Edits to a nanobody against a bacterial sigma factor

The target is a sigma-70 family RNA polymerase sigma factor from Bacillota, or possibly one domain of it.

Target sequence: MAAELRLVERSKEGDLQAFEELVLMYQKQIYNLGYRMMGNEEDACDIAQEAFLRAYKSIGKFNLKSRFGTWIYRIAMNLCIDELRKRKKTKLYPIVHNDNPEDKQYKLVSDAGDLPEELVEKKETRLKVQQAINRLPEDHRTMIVLRDIQGRSYQEIADIMGLNLGTVKSRISRARYNLKEEIEKQTGTERRELRLKC

Starting nanobody, numbered sequentially along the chain: QVQLVESGGGLVQAGGSLRLSCAASGYPFSLNSMGWYRQAPGKERELVAGIILLIDITYYADSVKGRFTISRDNAKNTVYLQMNSLKPEDTAVYYCAARRFEGRRYDYWGQGTQVTVSS

All structures and binding outcomes are computed, not measured.

The first mutant has threonine in place of Pro28 in CDR1 and, in CDR3, lysine in place of Phe101 and aspartate in place of Glu102. Only Phe101 has steady contacts, with target Gln27 and Lys28. With these edits, predicted affinity rises, and the mutant becomes the parent. Lys101 keeps Gln27 but not Lys28, and binder Ile55 loses target Gln49. Thr28 and Asp102 make no lasting contact, so the contacts do not explain the gain.

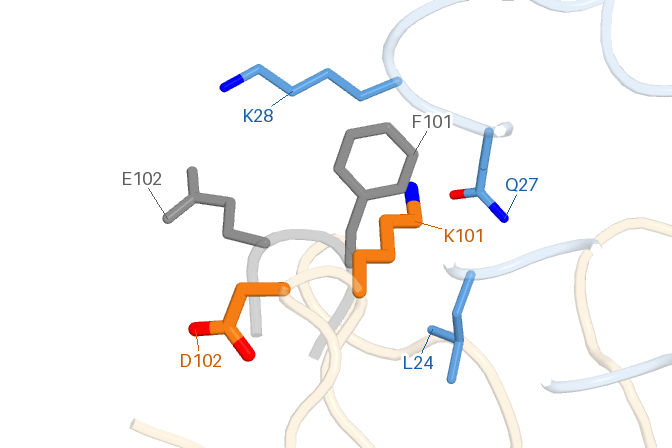
Lysine at 101 and aspartate at 102 near target Leu24, Gln27 and Lys28, with old side chains gray, new ones orange and target residues blue. Dashes in these pictures mark polar contacts in a single prediction; the text counts only contacts that most of the models share.

The second mutant has asparagine in place of both Ser33 in CDR1 and Leu54 in CDR2. Ser33 hydrogen-bonds to target Glu20, while Leu54 rests against target Gln27, Ala48, Gln49 and Phe52, with a backbone hydrogen bond to Gln49. The predicted outcome is a large loss, with no reliable binding position. A polar amide probably suits the surface around Phe52 poorly, though either edit could be responsible.

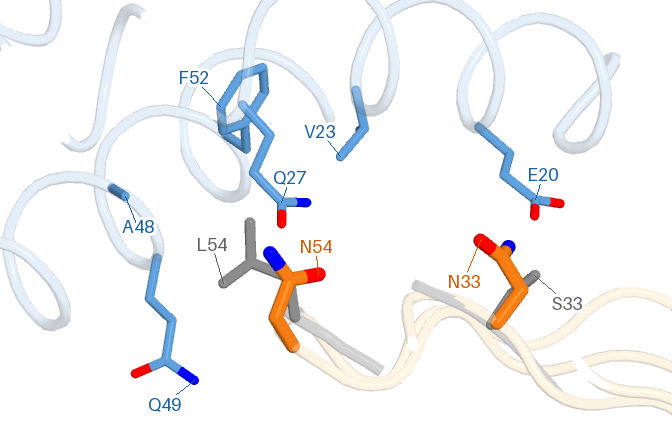
Asparagines at 33 and 54, laid onto the parent's pose, near target Glu20, Gln49 and Phe52.

Proline in place of Leu54 is paired with aspartate in place of Tyr59, a CDR2 residue that lies against target Leu16 and Gln17 and hydrogen-bonds to Glu20. The mutant is predicted to be far inferior to the parent and has no settled placement. Proline may distort the backbone that bonds to target Gln49, and aspartate brings negative charge toward Glu20.

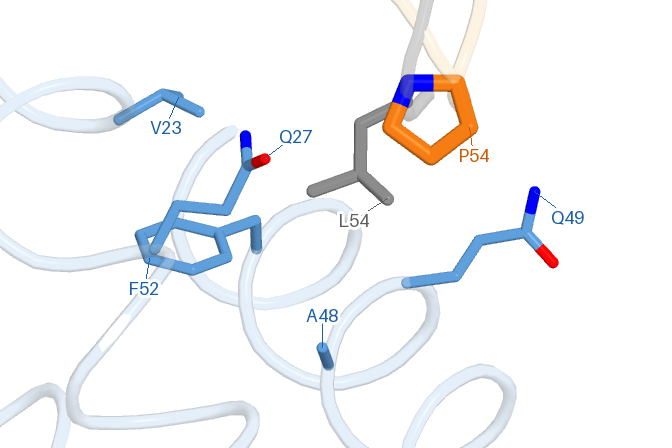
Proline at 54, laid onto the parent's pose, near target Gln27, Gln49 and Phe52.

Next come phenylalanine in place of Ile52, valine in place of Ile55 and leucine in place of Arg99. In CDR2, Ile52 touches target Glu20, and Ile55 meets target Phe19, Phe52 and Leu53. Arg99, in CDR3, forms salt bridges with target Glu20 and Glu21. Predicted affinity falls sharply, and the arrangement of the complex is uncertain. Crowding at 52, reduced hydrophobic contact at 55 and the lost charge could each contribute.

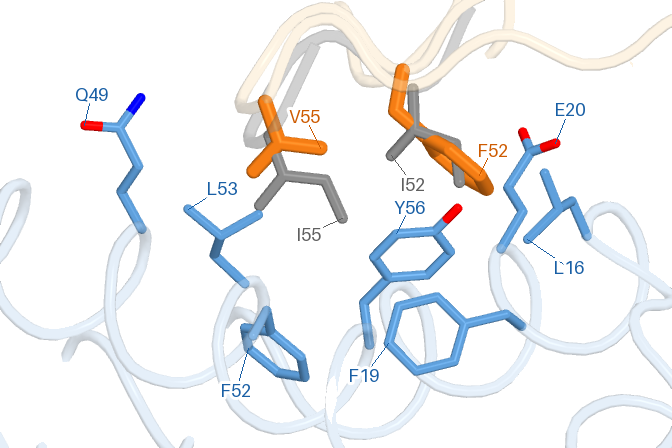
Phenylalanine at 52 and valine at 55, laid onto the parent's pose, near target Phe19, Glu20, Phe52 and Leu53.

Another mutant has phenylalanine in place of Leu54, valine in place of Ile57 and glycine in place of Arg99. Ile57, in CDR2, contacts target Leu16 and Tyr56. The computed result is a large loss, without a dependable pose. Glycine cannot pair with the target's glutamates, and the ring at 54 may fit less well than leucine.

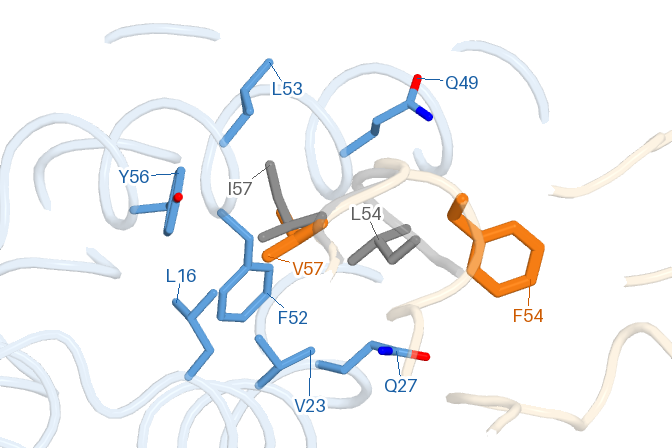
Phenylalanine at 54 and valine at 57, laid onto the parent's pose, near target Leu16, Phe52 and Tyr56.

Proline in place of Thr58, a CDR2 residue that only grazes target Leu16, accompanies asparagine in place of Tyr59 and lysine in place of Arg99. The modelled binding is far inferior to the parent's, and no placement is convincing. Lysine preserves the positive charge, so charge alone does not rescue this combination. Proline may disrupt the strand, and asparagine lacks tyrosine's reach and ring surface.

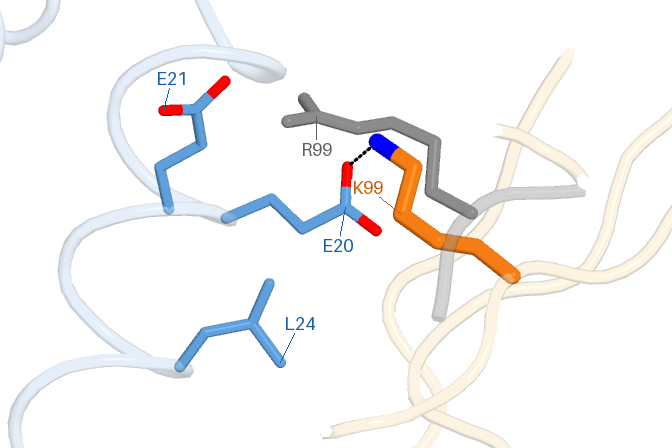
Lysine at 99 near target Glu20, Glu21 and Leu24.

The next edits are methionine in place of Thr58 and glutamate in place of Lys101, which touches target Gln27. Expected affinity drops steeply, leaving the binding position unresolved. Glutamate may be unwelcome on a helix that carries target Glu20 and Glu21, or methionine may be too bulky, but the modest original contacts do not settle the question.

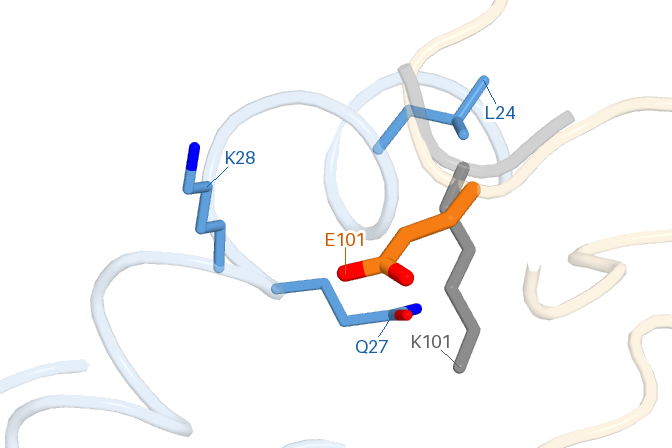
Glutamate at 101, laid onto the parent's pose, near target Leu24, Gln27 and Lys28.

Phenylalanine in place of Leu54 returns, now with threonine in place of Arg105, a CDR3 residue with no steady target contact. The predicted outcome is a loss. Phe54 keeps target Gln27, Ala48, Phe52 and the backbone bond, but no longer packs against Gln49. Binder Ile55 trades target Phe19 and Leu53 for Gln49, Ile57 picks up Leu53, and Lys101 leaves Gln27. The larger ring plausibly pushes its neighbors out of position, although Thr105 may also matter.

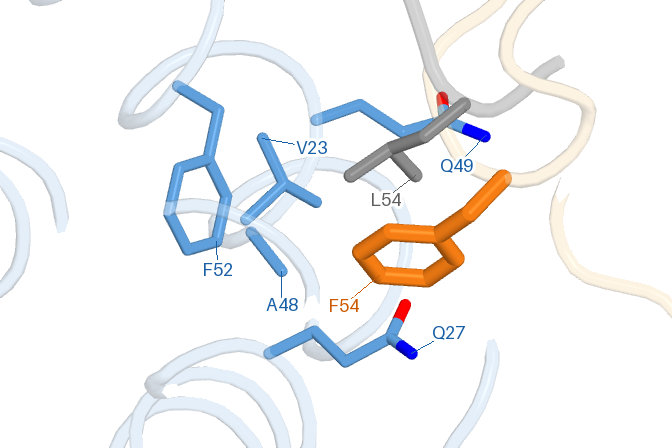
Phenylalanine at 54 near target Gln27, Ala48, Gln49 and Phe52.

Glycine in place of Ser33 and aspartate in place of Leu54 alter the side chains facing target Glu20 and Phe52, respectively. The mutant is predicted to bind far less well than the parent, in no well-defined orientation. Glycine has no hydroxyl to offer Glu20, and burying a carboxylate beside Phe52 is probably costly.

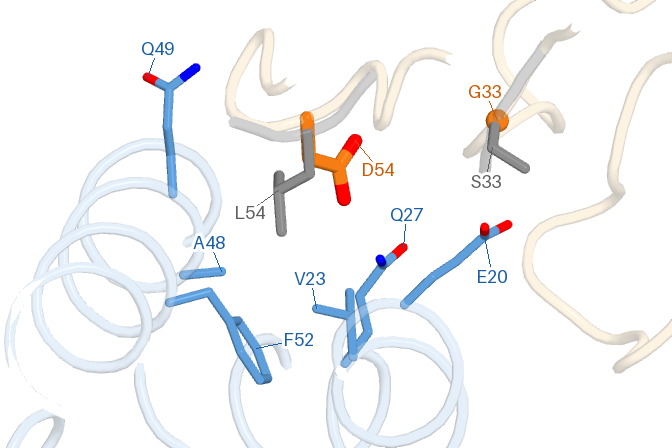
Glycine at 33 and aspartate at 54, laid onto the parent's pose, near target Glu20, Ala48 and Phe52.

A further mutant combines phenylalanine in place of Leu54, alanine in place of Tyr59 and tyrosine in place of Arg105. Of the old residues, only Leu54 and Tyr59 hold the target. Computed affinity falls greatly, and no trustworthy pose emerges. Phe54 causes no such collapse alongside Thr105, which points toward the loss of Tyr59's ring and hydrogen bond, without excluding an effect of Tyr105.

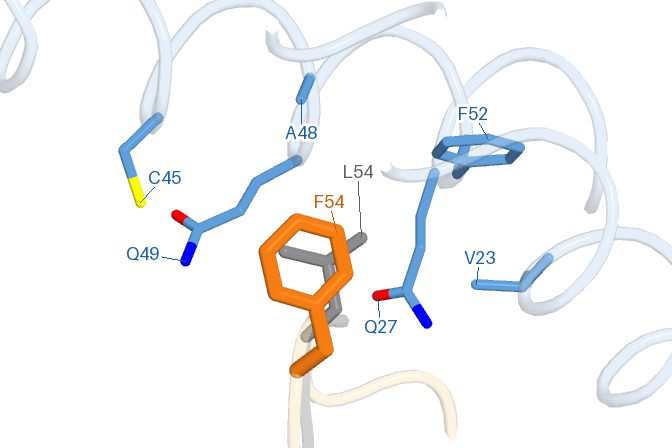
Phenylalanine at 54 near target Cys45, Ala48, Gln49 and Phe52.

Valine in place of Ile57 and alanine in place of Thr58 shorten adjacent residues near target Leu16, the first of which also touches Tyr56. The predicted outcome is an improvement, and both edits pass into the parent. Val57 keeps Tyr56 but releases Leu16, which Ala58 still brushes. Binder Asn32 gains a hydrogen bond to target Glu20. Smaller side chains may let the binder seat better, though neither edit can be credited alone.

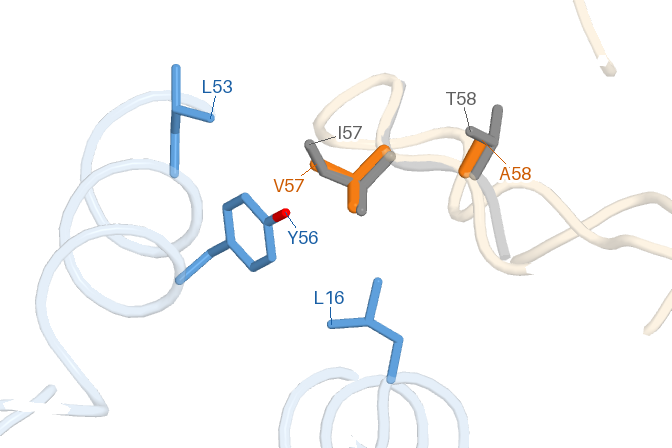
Valine at 57 and alanine at 58 near target Leu16, Leu53 and Tyr56.

The next mutant has serine in place of Asn32, tyrosine in place of Ile55 and threonine in place of Ala58. Asn32, in CDR1, hydrogen-bonds to target Glu20 and Gln27 and touches Leu24. Ile55 now nestles among target Phe19, Phe52, Leu53 and Tyr56, while Ala58 skims Leu16. The mutant is predicted to be far inferior to the parent, with its placement in doubt. Earlier parents tolerate threonine at 58, and a bulky tyrosine in the hydrophobic site at 55 seems the likeliest cause.

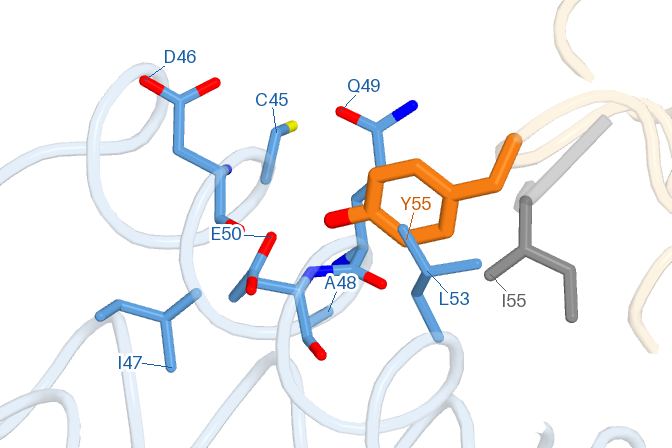
Tyrosine at 55, laid onto the parent's pose, near target Asp46, Gln49, Glu50 and Leu53.

Leucine in place of Arg99 is combined with valine in place of Gly103 in CDR3. In this parent, Arg99 forms a salt bridge with target Glu21 and lies against Leu24, which Gly103 only grazes. Predicted affinity falls. Leu99 retains Leu24 but cannot form the salt bridge, Val103 adds no firmer contact, and binder Asn32 loses its bond to target Glu20. The missing charge probably matters, although the complex can still be modelled without it.

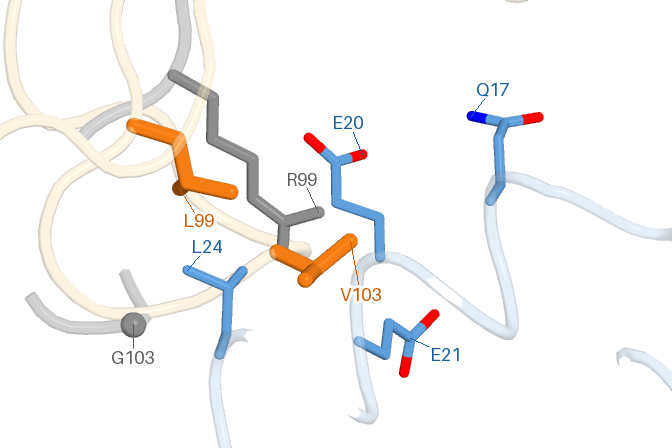
Leucine at 99 and valine at 103 near target Glu20, Glu21 and Leu24.

Arginine in place of Asn32 comes with isoleucine in place of Leu54, changing two residues that touch target Gln27. The predicted outcome is essentially no change, and the parent stays. The pose shifts, and Arg32 lies along target Leu24 and Gln27 without asparagine's hydrogen bonds. Ile54 keeps leucine's contacts and adds target Ala48. Binder Ile52 gains target Val23 and Tyr59 packs against Glu20, while Ile55 loses Phe19 and Lys101 loses Gln27. An aliphatic residue of leucine's size appears acceptable at 54.

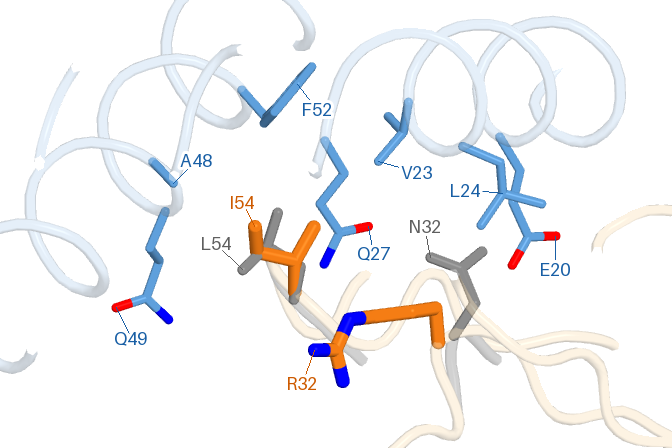
Arginine at 32 and isoleucine at 54 near target Leu24, Gln27, Ala48 and Phe52.

Alanine in place of Asn32, the partner of target Glu20, Leu24 and Gln27, is paired with glycine in place of Arg105, which has no lasting contact. The mutant is predicted to be superior to the parent and replaces it. Ala32 touches only Leu24, and Gly105 makes no steady contact. Asparagine's hydrogen bonds therefore seem dispensable. A methyl group may suit Leu24, or glycine may relax CDR3, but the contacts do not account for the gain.

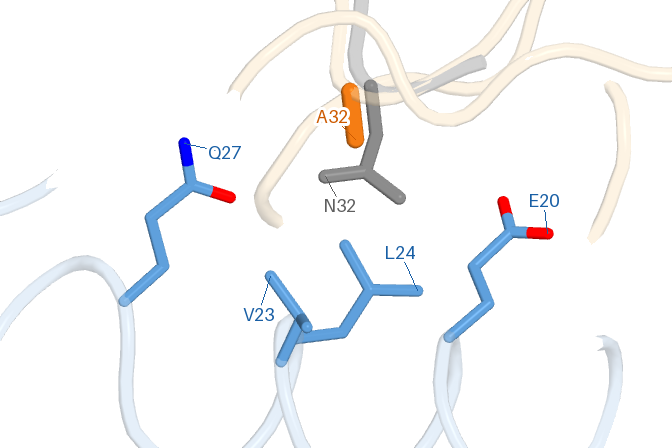
Alanine at 32 near target Glu20, Val23, Leu24 and Gln27.

Phenylalanine in place of Ala32 and arginine in place of Ser33 enlarge the CDR1 residues facing target Leu24 and Glu20, respectively. Modelled affinity falls sharply, with no credible pose. Arginine could in principle pair with Glu20, but there may be room only for serine. Position 32 has already accommodated a long, flexible residue, though a rigid ring may fit differently.

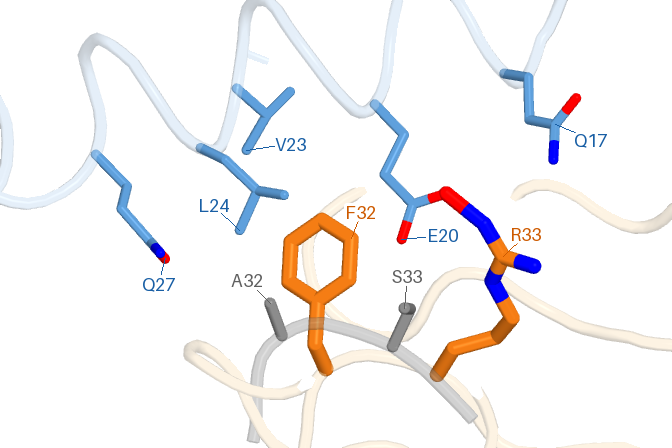
Phenylalanine at 32 and arginine at 33 near target Glu20, Leu24 and Gln27.

Glutamate in place of Ala32 and glutamine in place of Leu54 change the contacts with target Leu24 and the surface around Phe52. The predicted outcome is a large loss, and the binder finds no clear position. Glu32 may be repelled by target Glu20, and Gln54 again puts a polar group where aliphatic residues fare best.

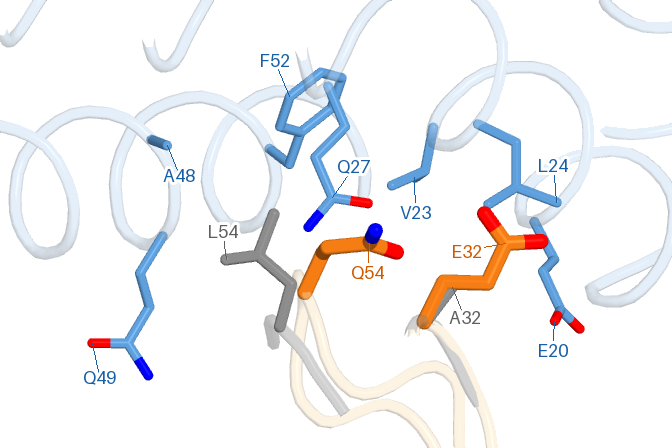
Glutamate at 32 and glutamine at 54, laid onto the parent's pose, near target Glu20, Leu24 and Phe52.

The best design carries Thr28, Ala32, Val57, Ala58, Lys101, Asp102 and Gly105. It is predicted to bind far better than the start, with moderate confidence in the interface.

Final sequence: QVQLVESGGGLVQAGGSLRLSCAASGYTFSLASMGWYRQAPGKERELVAGIILLIDVAYYADSVKGRFTISRDNAKNTVYLQMNSLKPEDTAVYYCAARRKDGRGYDYWGQGTQVTVSS

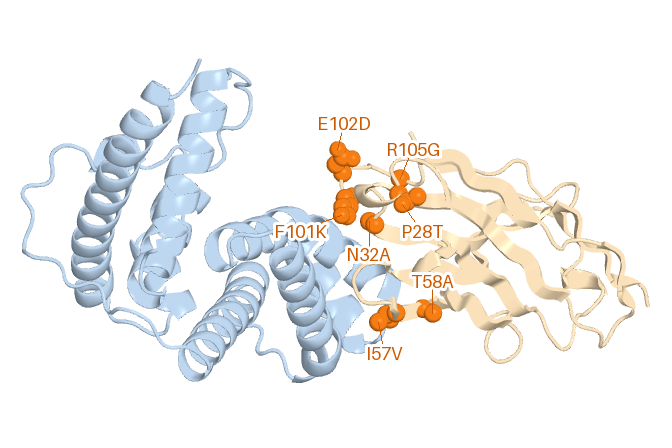
The final complex, with the target pale blue, the binder pale orange and side chains that differ from the start as orange spheres.

On this helical target surface, the predictions favor medium-sized aliphatic residues in CDR2: leucine or isoleucine at 54 against target Ala48, Gln49 and Phe52, isoleucine at 55 against Phe52, Leu53 and Tyr56, and valine at 57 against Tyr56. Around target Glu20, they favor keeping the hydroxyls of binder Ser33 and Tyr59, with Ile52 alongside. Binder Arg99 supplies a positive partner for target Glu21, alanine at 32 suffices against target Leu24, and lysine at 101 lies against target Gln27.

The predictions disfavor polar, charged or proline residues at 54, aromatic rings at 52, 54 or 55, replacement of Ser33, Tyr59 or Arg99, and acidic residues at 32, 59 or 101. Because every mutant combines edits, these preferences are inferences, best supported at positions changed repeatedly.